# Mutations in a minibinder against a 4Fe-4S ferredoxin-type protein

The target was a 4Fe-4S ferredoxin-type domain-containing protein from Betaproteobacteria.

Target sequence: MTKNTANIANAAACKQAPGVIVPIVNFKRCEGKADCVVVCPENVFEIRRIDAEDYQELGFFNKFKLRVHGMQVAYTPNADACMACGLCVKACPEKAITLARAA

Starting binder sequence: SESAEEKFMREYEEFMREANETIAEHKRLAEELKGMPEFSDKFKTYVRNAKIVRDFVKNEPHSLRMGMKVLKRIRRLGREVMRKAQ

Co-folded model of the target and the binder:
């Protein structure tokens, strides 16, 4: 006798409690175009200059690509507010975003 | 007085109309501003994203409020671009 949570699952757009499923940005694909910022209803994303540690982990050609595009990538400072709606995945023109369980 | 179902349907239809109007307006502005890529490219982004949000709500009508929030932001961002372009 185990699960009586069906009515919560019927709540309109909510698929998950906040922050259980979060977006992961692939910096090898991300070009800082900000579609994710525009569409995220919970303001999960911030476009900013890639951190030195993240940049150093990239291969040579990915570093070069980022320099050409201005070093801007999407971070997820408010990932704990993510409702797993999927808009960011659909909207990203470079397909840089996937949804995954938070670590 | 309007029922909850009637209010929802009215707001859904209004959202769809406003989304389509926004898409058309921002397409026109992207073309008008094509000589200024720093502004025109923003409207191209807003068109792409307004279409995504419109289609999302069409497929998931219970997400209407979330979609309205995003469309309102897209419209505000468009007004901000126009202020800077003047």
């Amino acid at each position: 006798m185990t699960k009586n949570t069906a009515n919560i699952a019927n709540a309109a757009a909510c698929k998950q409690a906040p922050g259980v499923i979060v977006p992961i940005v692939n910096f090898k694909r991300c070009e800082g175009k900000a579609d994710c910022v525009v569409v995220c209803p919970e303001n999960v994303f911030e476009i900013r200059r890639i951190d030195a540690e993240d940049y150093q982990e990239l291969g040579f050609f990915n570093k070069f690509k980022l320099r050409v595009h201005g070093m801007q990538v999407a971070y997820t400072p408010n990932a704990d507010a993510c409702m797993a709606c999927g808009l960011c995945v659909k909207a990203c023109p470079e397909k840089a975003i996937t949804l995954a369980r938070a670590a | 007085s309007e029922s909850a179902e009637e209010k929802f349907m009215r707001e859904y239809e209004e959202f769809m109309r406003e989304a389509n109007e926004t898409i058309a307006e921002h397409k026109r502005l992207a073309e008008e501003l094509k000589g200024m890529p720093e502004f025109s490219d923003k409207f191209k982004t807003y068109v792409r994203n307004a279409k995504i949000v419109r289609d999302f709500v069409k497929n998931e009508p219970h997400s209407l409020r979330m979609g309205m929030k995003v469309l309102k932001r897209i419209r505000r961002l468009g007004r901000e671009v126009m202020r800077k372009a003047q």

The effect of each mutation was inferred from a predicted complex, so all structures and outcomes were computed rather than measured.

## Step 1: Y46V

Given Y46V, the binder was predicted to bind the target worse than the starting design did. Y46, in binder helix 2, had rested against target V38. With valine, the binder could not be placed reliably, so its new contacts were unknown. The shorter side chain may have failed to reach V38. The starting sequence remained the working design.

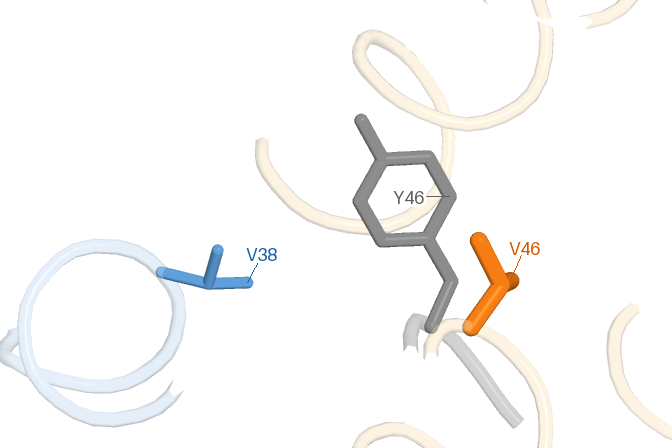
Y46V beside target V38, with the old side chain in gray, the new one in orange and target residues in blue. Dashes in these pictures mark polar contacts in a single prediction; some don't hold up in repeat predictions, and the text doesn't count them.

## Step 2: F56L

With F56L, predicted binding came out weaker than for the working design. The ring of F56, also in helix 2, had covered target C85 and L87, and the mutant had no dependable binding geometry. Since leucine is also hydrophobic, the size or flat shape of the ring probably mattered. F56 was retained.

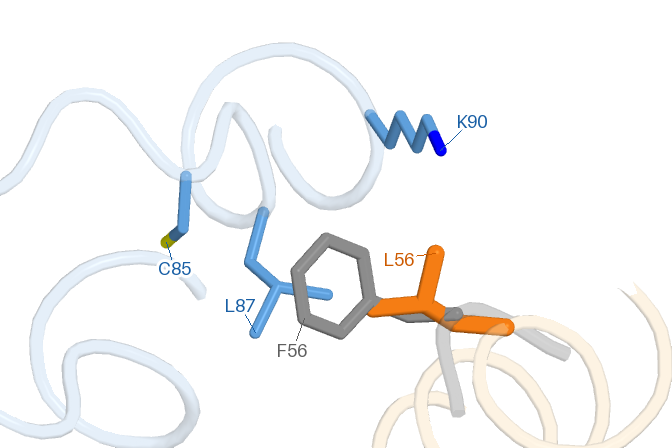
F56L with target C85, L87 and K90.

## Step 3: M66D

M66D was made in helix 3, and the computed outcome for binding was essentially no change. Methionine had lain against target P41 and C85. Aspartate kept the P41 contact and formed a salt bridge with target K15, but sat near the like charge of target E42. The binder shifted, and its R73 gained a hydrogen bond to the target V37 backbone. Gains and losses may have cancelled, and the mutation was not kept.

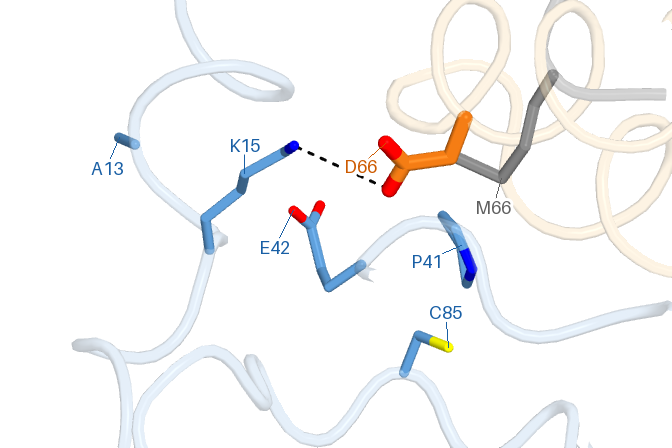
M66D with target A13, K15, P41, E42 and C85.

## Step 4: H26Y+T45D

Predicted binding after H26Y+T45D was stronger. Position 26, in helix 1, made no persistent target contact with either side chain. In helix 2, T45 had only grazed target K33 and D35, and D45 placed a negative charge near D35, which is normally unfavorable.

Binder R48 and R73 gained hydrogen bonds to the backbones of target A91 and V37, respectively. Binder M66 exchanged target C85 for M83, and binder N49 lost its packing against D35. The benefit may therefore have been indirect, though this step could not assign it to either mutation. Both entered the working design.

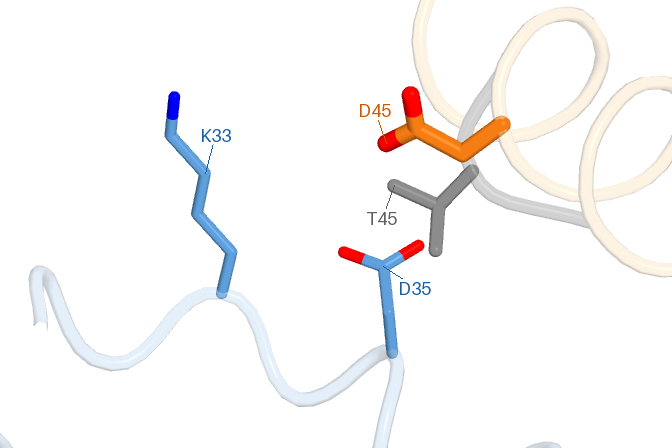
T45D with target K33 and D35.

## Step 5: N49L

With N49L, modelled binding improved greatly. N49, in helix 2, had hydrogen-bonded to target D35 while touching V38 and V39. Leucine gave up that bond but packed against all three residues and target A91. This largely nonpolar patch probably suited leucine better than an amide, which is costly to remove from water. N49L was carried forward.

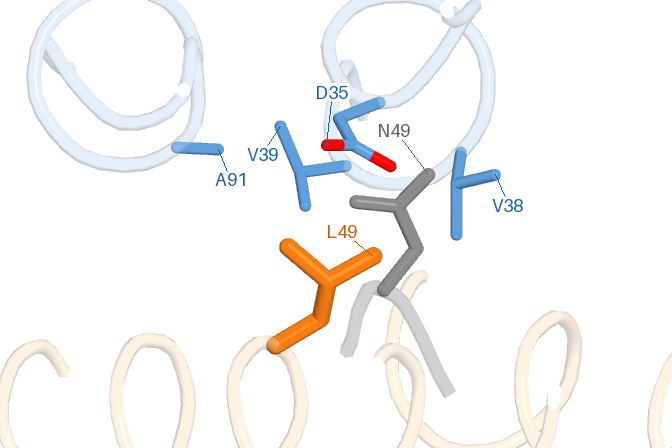
N49L with target D35, V38, V39 and A91.

## Step 6: M66A

When M66A was introduced, the predicted complex was about as tight as before. Methionine had contacted target P41 and M83, whereas alanine reached only P41. The contact with M83 thus appeared to contribute little. The working design kept M66.

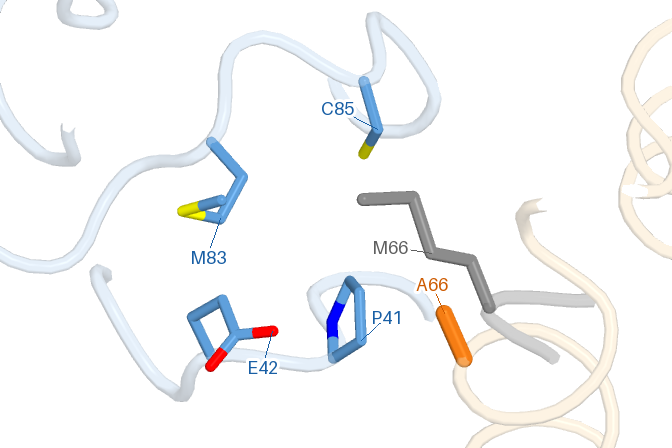
M66A with target P41, E42, M83 and C85.

## Step 7: V70I

Given V70I, the binder was expected to bind far worse. Both side chains at this helix 3 position sat against target V39 and P41. Binder K69 gained a hydrogen bond to the P41 backbone, while binder M66 lost contact with target M83. These small changes did not explain so large a decline, although the extra carbon may have crowded a close fit. V70 stayed.

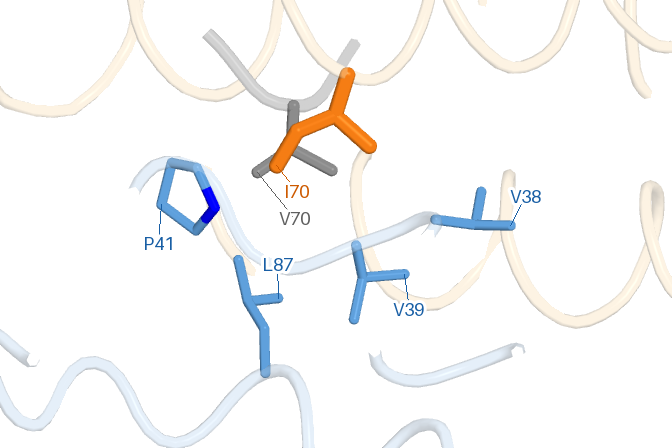
V70I with target V38, V39, P41 and L87.

## Step 8: R48W

With R48W, computed binding came out much weaker than for the working design. From helix 2, arginine had formed a salt bridge with target D35 and a hydrogen bond to the target A91 backbone. Tryptophan made neither and only brushed target K90 and A91, and binder L49 also lost A91. New contacts between binder K69 and target P41 apparently could not make up for these losses. The mutation was discarded.

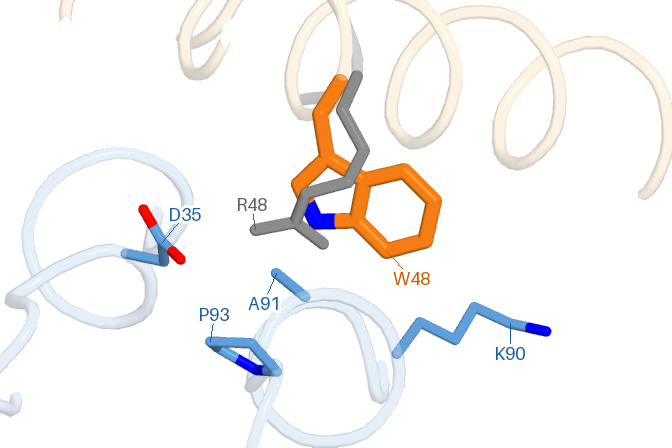
R48W with target D35, K90, A91 and P93.

## Step 9: M66L+L77I

M66L+L77I was made in helix 3, and the predicted outcome was a decline in binding. L66 kept methionine's contact with target P41 but not M83, and I77 touched target V38 as leucine had. Binder K69 gained a hydrogen bond to the P41 backbone. The earlier tolerance at position 66 cast suspicion on the beta-branched I77, but neither mutation was tested alone. Both were dropped.

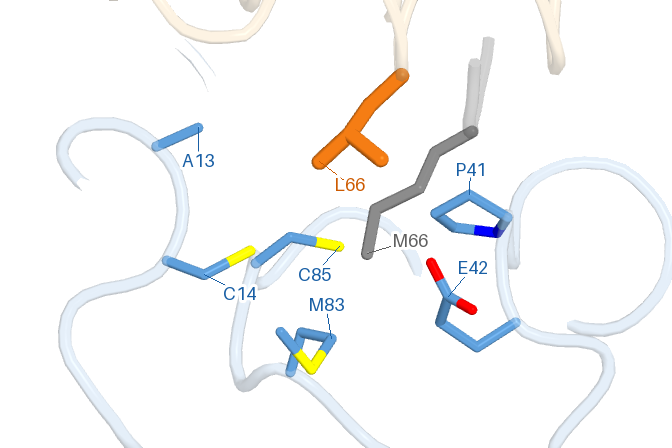
M66L with nearby target residues, including P41, E42, M83 and C85.

## Step 10: R73I

Modelled binding after R73I was far weaker. R73, in helix 3, had hydrogen-bonded to target N43 and to the backbones of target V37, V38 and C40, while also lying against V38. No trustworthy arrangement emerged for the mutant complex. An isoleucine side chain cannot donate hydrogen bonds, so the loss of this network was the likely cause. R73 was retained.

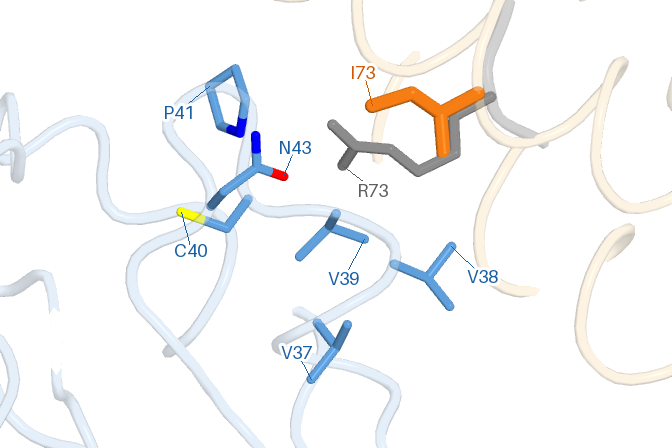
R73I with target V37 through P41 and N43.

## Step 11: E5Y

With E5Y, predicted binding improved. E5, in helix 1, had touched target M1, away from the main binding site, whereas tyrosine had no consistent partner on the target. The contacts did not account for the gain. E5Y joined the working design.

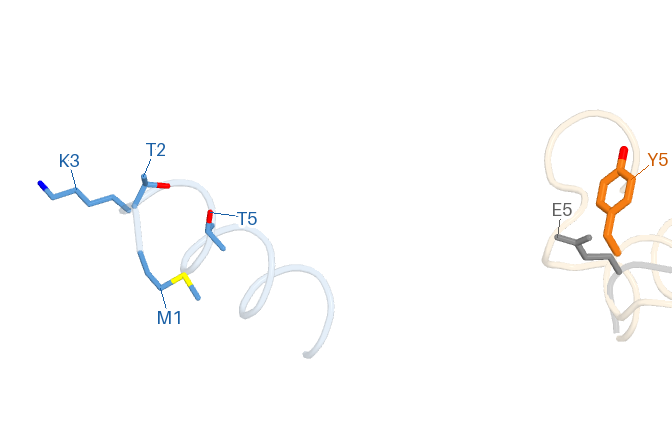
E5Y with target M1, T2, K3 and T5.

## Step 12: M66A

When M66A was introduced again, now alongside Y5, the modelled complex was about as tight as that of the working design. Alanine once more kept target P41 and lost M83, and this time binder K69 also lost its salt bridge with target E42. Neither lost interaction seemed essential. The mutation was not adopted.

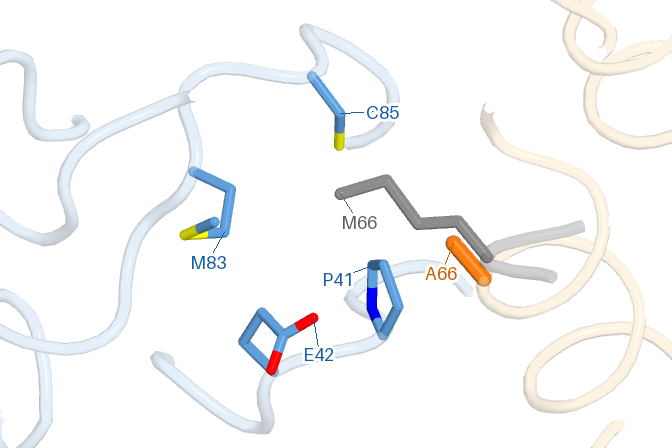
M66A with target P41, E42, M83 and C85.

## Step 13: V47I

Given V47I, the binder was predicted to bind about equally well. Although position 47 lay in helix 2 among interface residues, neither valine nor isoleucine engaged the target in a lasting way. That probably explained why a substitution so costly at binder position 70 was harmless here. V47 remained.

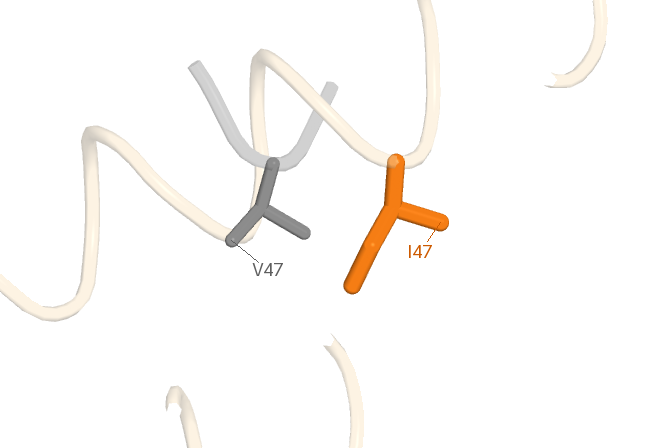
V47I, with no target residue near enough to be drawn.

## Step 14: Y26H

With the reversion Y26H, computed binding came out about equal to that of the working design. Neither ring held a stable contact with the target. Tyrosine thus appeared dispensable, which pointed to T45D as the source of the gain in step 4, although the binder had since acquired other mutations. The working design kept Y26.

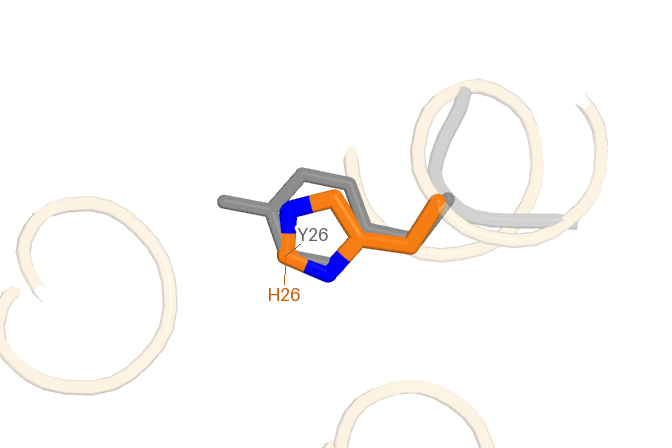
Y26H, with the old binder overlaid on the new pose and no target residue close enough to show.

## Step 15: L49P

L49P was made in helix 2, and the predicted outcome was a large decline in binding. Leucine had contacted target D35, V38, V39 and A91, but proline reached only V38. Binder D45 no longer lay near D35, and binder R48 lost its salt bridge to that residue.

New hydrogen bonds from binder R48 and K69 to the target backbone did not compensate, nor did packing of binder I74 on V38. Proline lacks a backbone amide hydrogen and may have distorted the helix as well as covering less of the patch. L49 was kept.

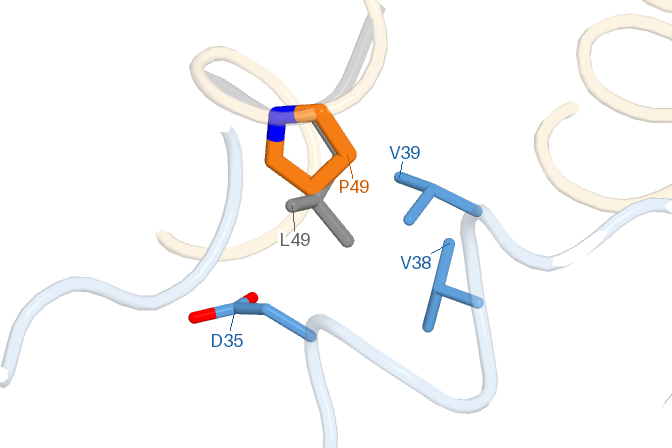
L49P with target D35, V38 and V39, the old binder overlaid on the new pose.

## Step 16: D45Y+M66V

Predicted binding after D45Y+M66V was much weaker. Y45 replaced the like-charge pairing at target D35 with hydrogen bonds and packing, while V66 kept target P41 and traded M83 for C85. Binder F56 and K69 gained contacts with target K90 and P41, respectively, but binder L49 lost target A91. These mostly favorable-looking changes did not explain the result, and neither mutation could be singled out. Both were discarded.

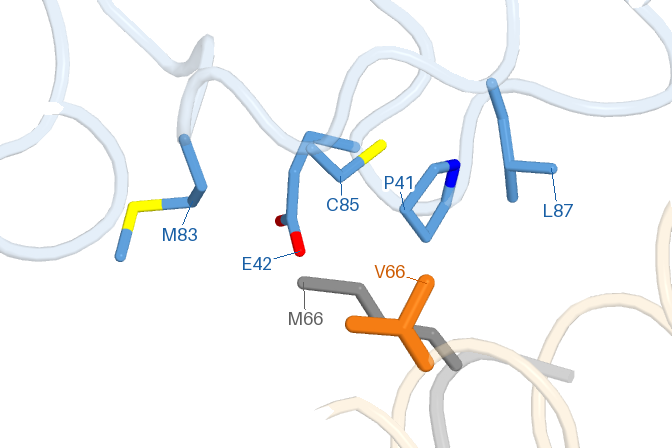
M66V with target P41, E42, M83, C85 and L87.

## Step 17: D45T+L49N

With D45T+L49N, which restored two starting residues, modelled binding weakened sharply. T45 removed the like charge near target D35 but hardly touched it. N49 still met target D35, V38 and V39 but not A91, and binder R48 lost its hydrogen bond to the A91 backbone. Added contacts from helix 3 did not offset this. The decline agreed with steps 4 and 5, though each reversion's share was unknown, and neither was kept.

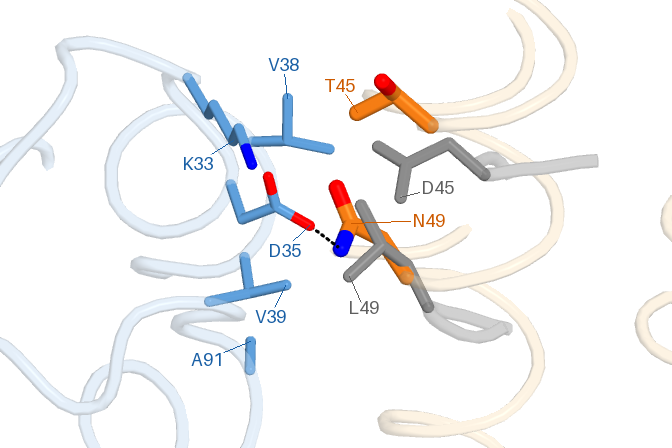
D45T+L49N with target K33, D35, V38, V39 and A91.

## Step 18: I52Y

When I52Y was introduced, the predicted complex was far weaker. Isoleucine and tyrosine both reached from helix 2 to target K90 and A91, so the contacts offered no explanation. The larger ring and its hydroxyl may have fitted this surface less well than a compact aliphatic side chain. I52 was retained.

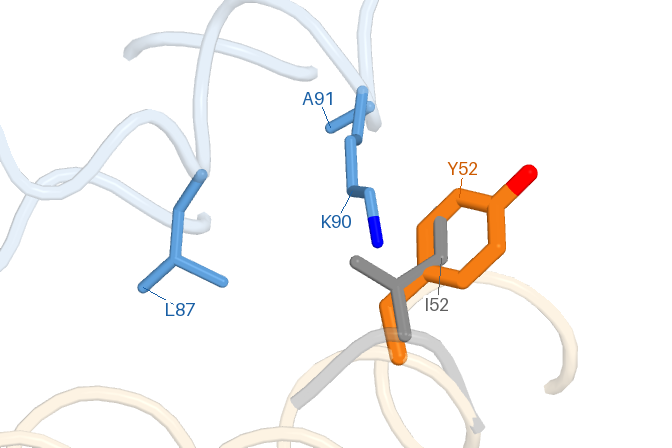
I52Y with target L87, K90 and A91.

## Final design: E5Y+H26Y+T45D+N49L

The best design carried the mutations from steps 4, 5 and 11. It was predicted to bind far better than the starting design, and its interface was modelled with confidence.

Final binder sequence: SESAYEKFMREYEEFMREANETIAEYKRLAEELKGMPEFSDKFKDYVRLAKIVRDFVKNEPHSLRMGMKVLKRIRRLGREVMRKAQ

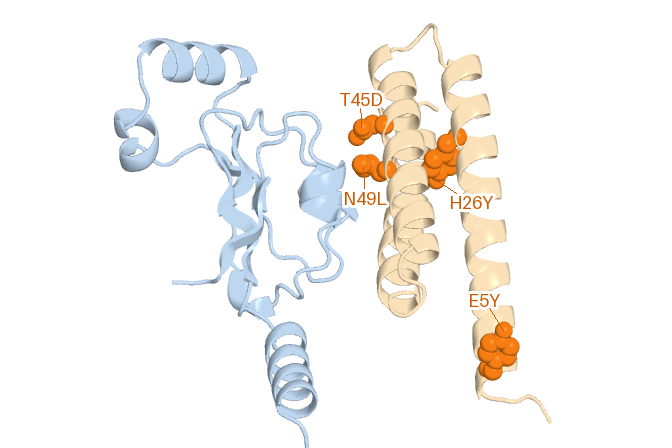
The whole final complex, with the target in pale blue, the binder in pale orange and the side chains that differ from the start as orange spheres.

## What the predictions favored

The target's site combined a mostly nonpolar surface (V38, V39, P41, C85, L87 and A91) with the acidic D35 and accessible backbone groups. On binder helix 2, the predictions favored leucine at 49, the source of the largest gain, along with isoleucine at 52 and phenylalanine at 56. Tyrosine was preferred to valine at 46, although its contact with target V38 was not part of the final interface. On helix 3, they favored the small valine at 70 and, less certainly, leucine at 77.

Two binder arginines appeared to anchor this packing: R48 at target D35 and the A91 backbone, and R73 at target N43 and the nearby backbone. Aspartate at binder position 45 seemed helpful despite its neighboring like charge, and tyrosine at 5 helped for no evident reason. Binder position 66 tolerated alanine or aspartate, and the single changes at 26 and 47 made little difference.

The predictions argued against hydrophobic replacements for either arginine, larger side chains at 52 or 70, leucine at 56, and asparagine or proline at 49. Extra hydrogen bonds were no guarantee of stronger predicted binding, as several of the poorest variants gained them.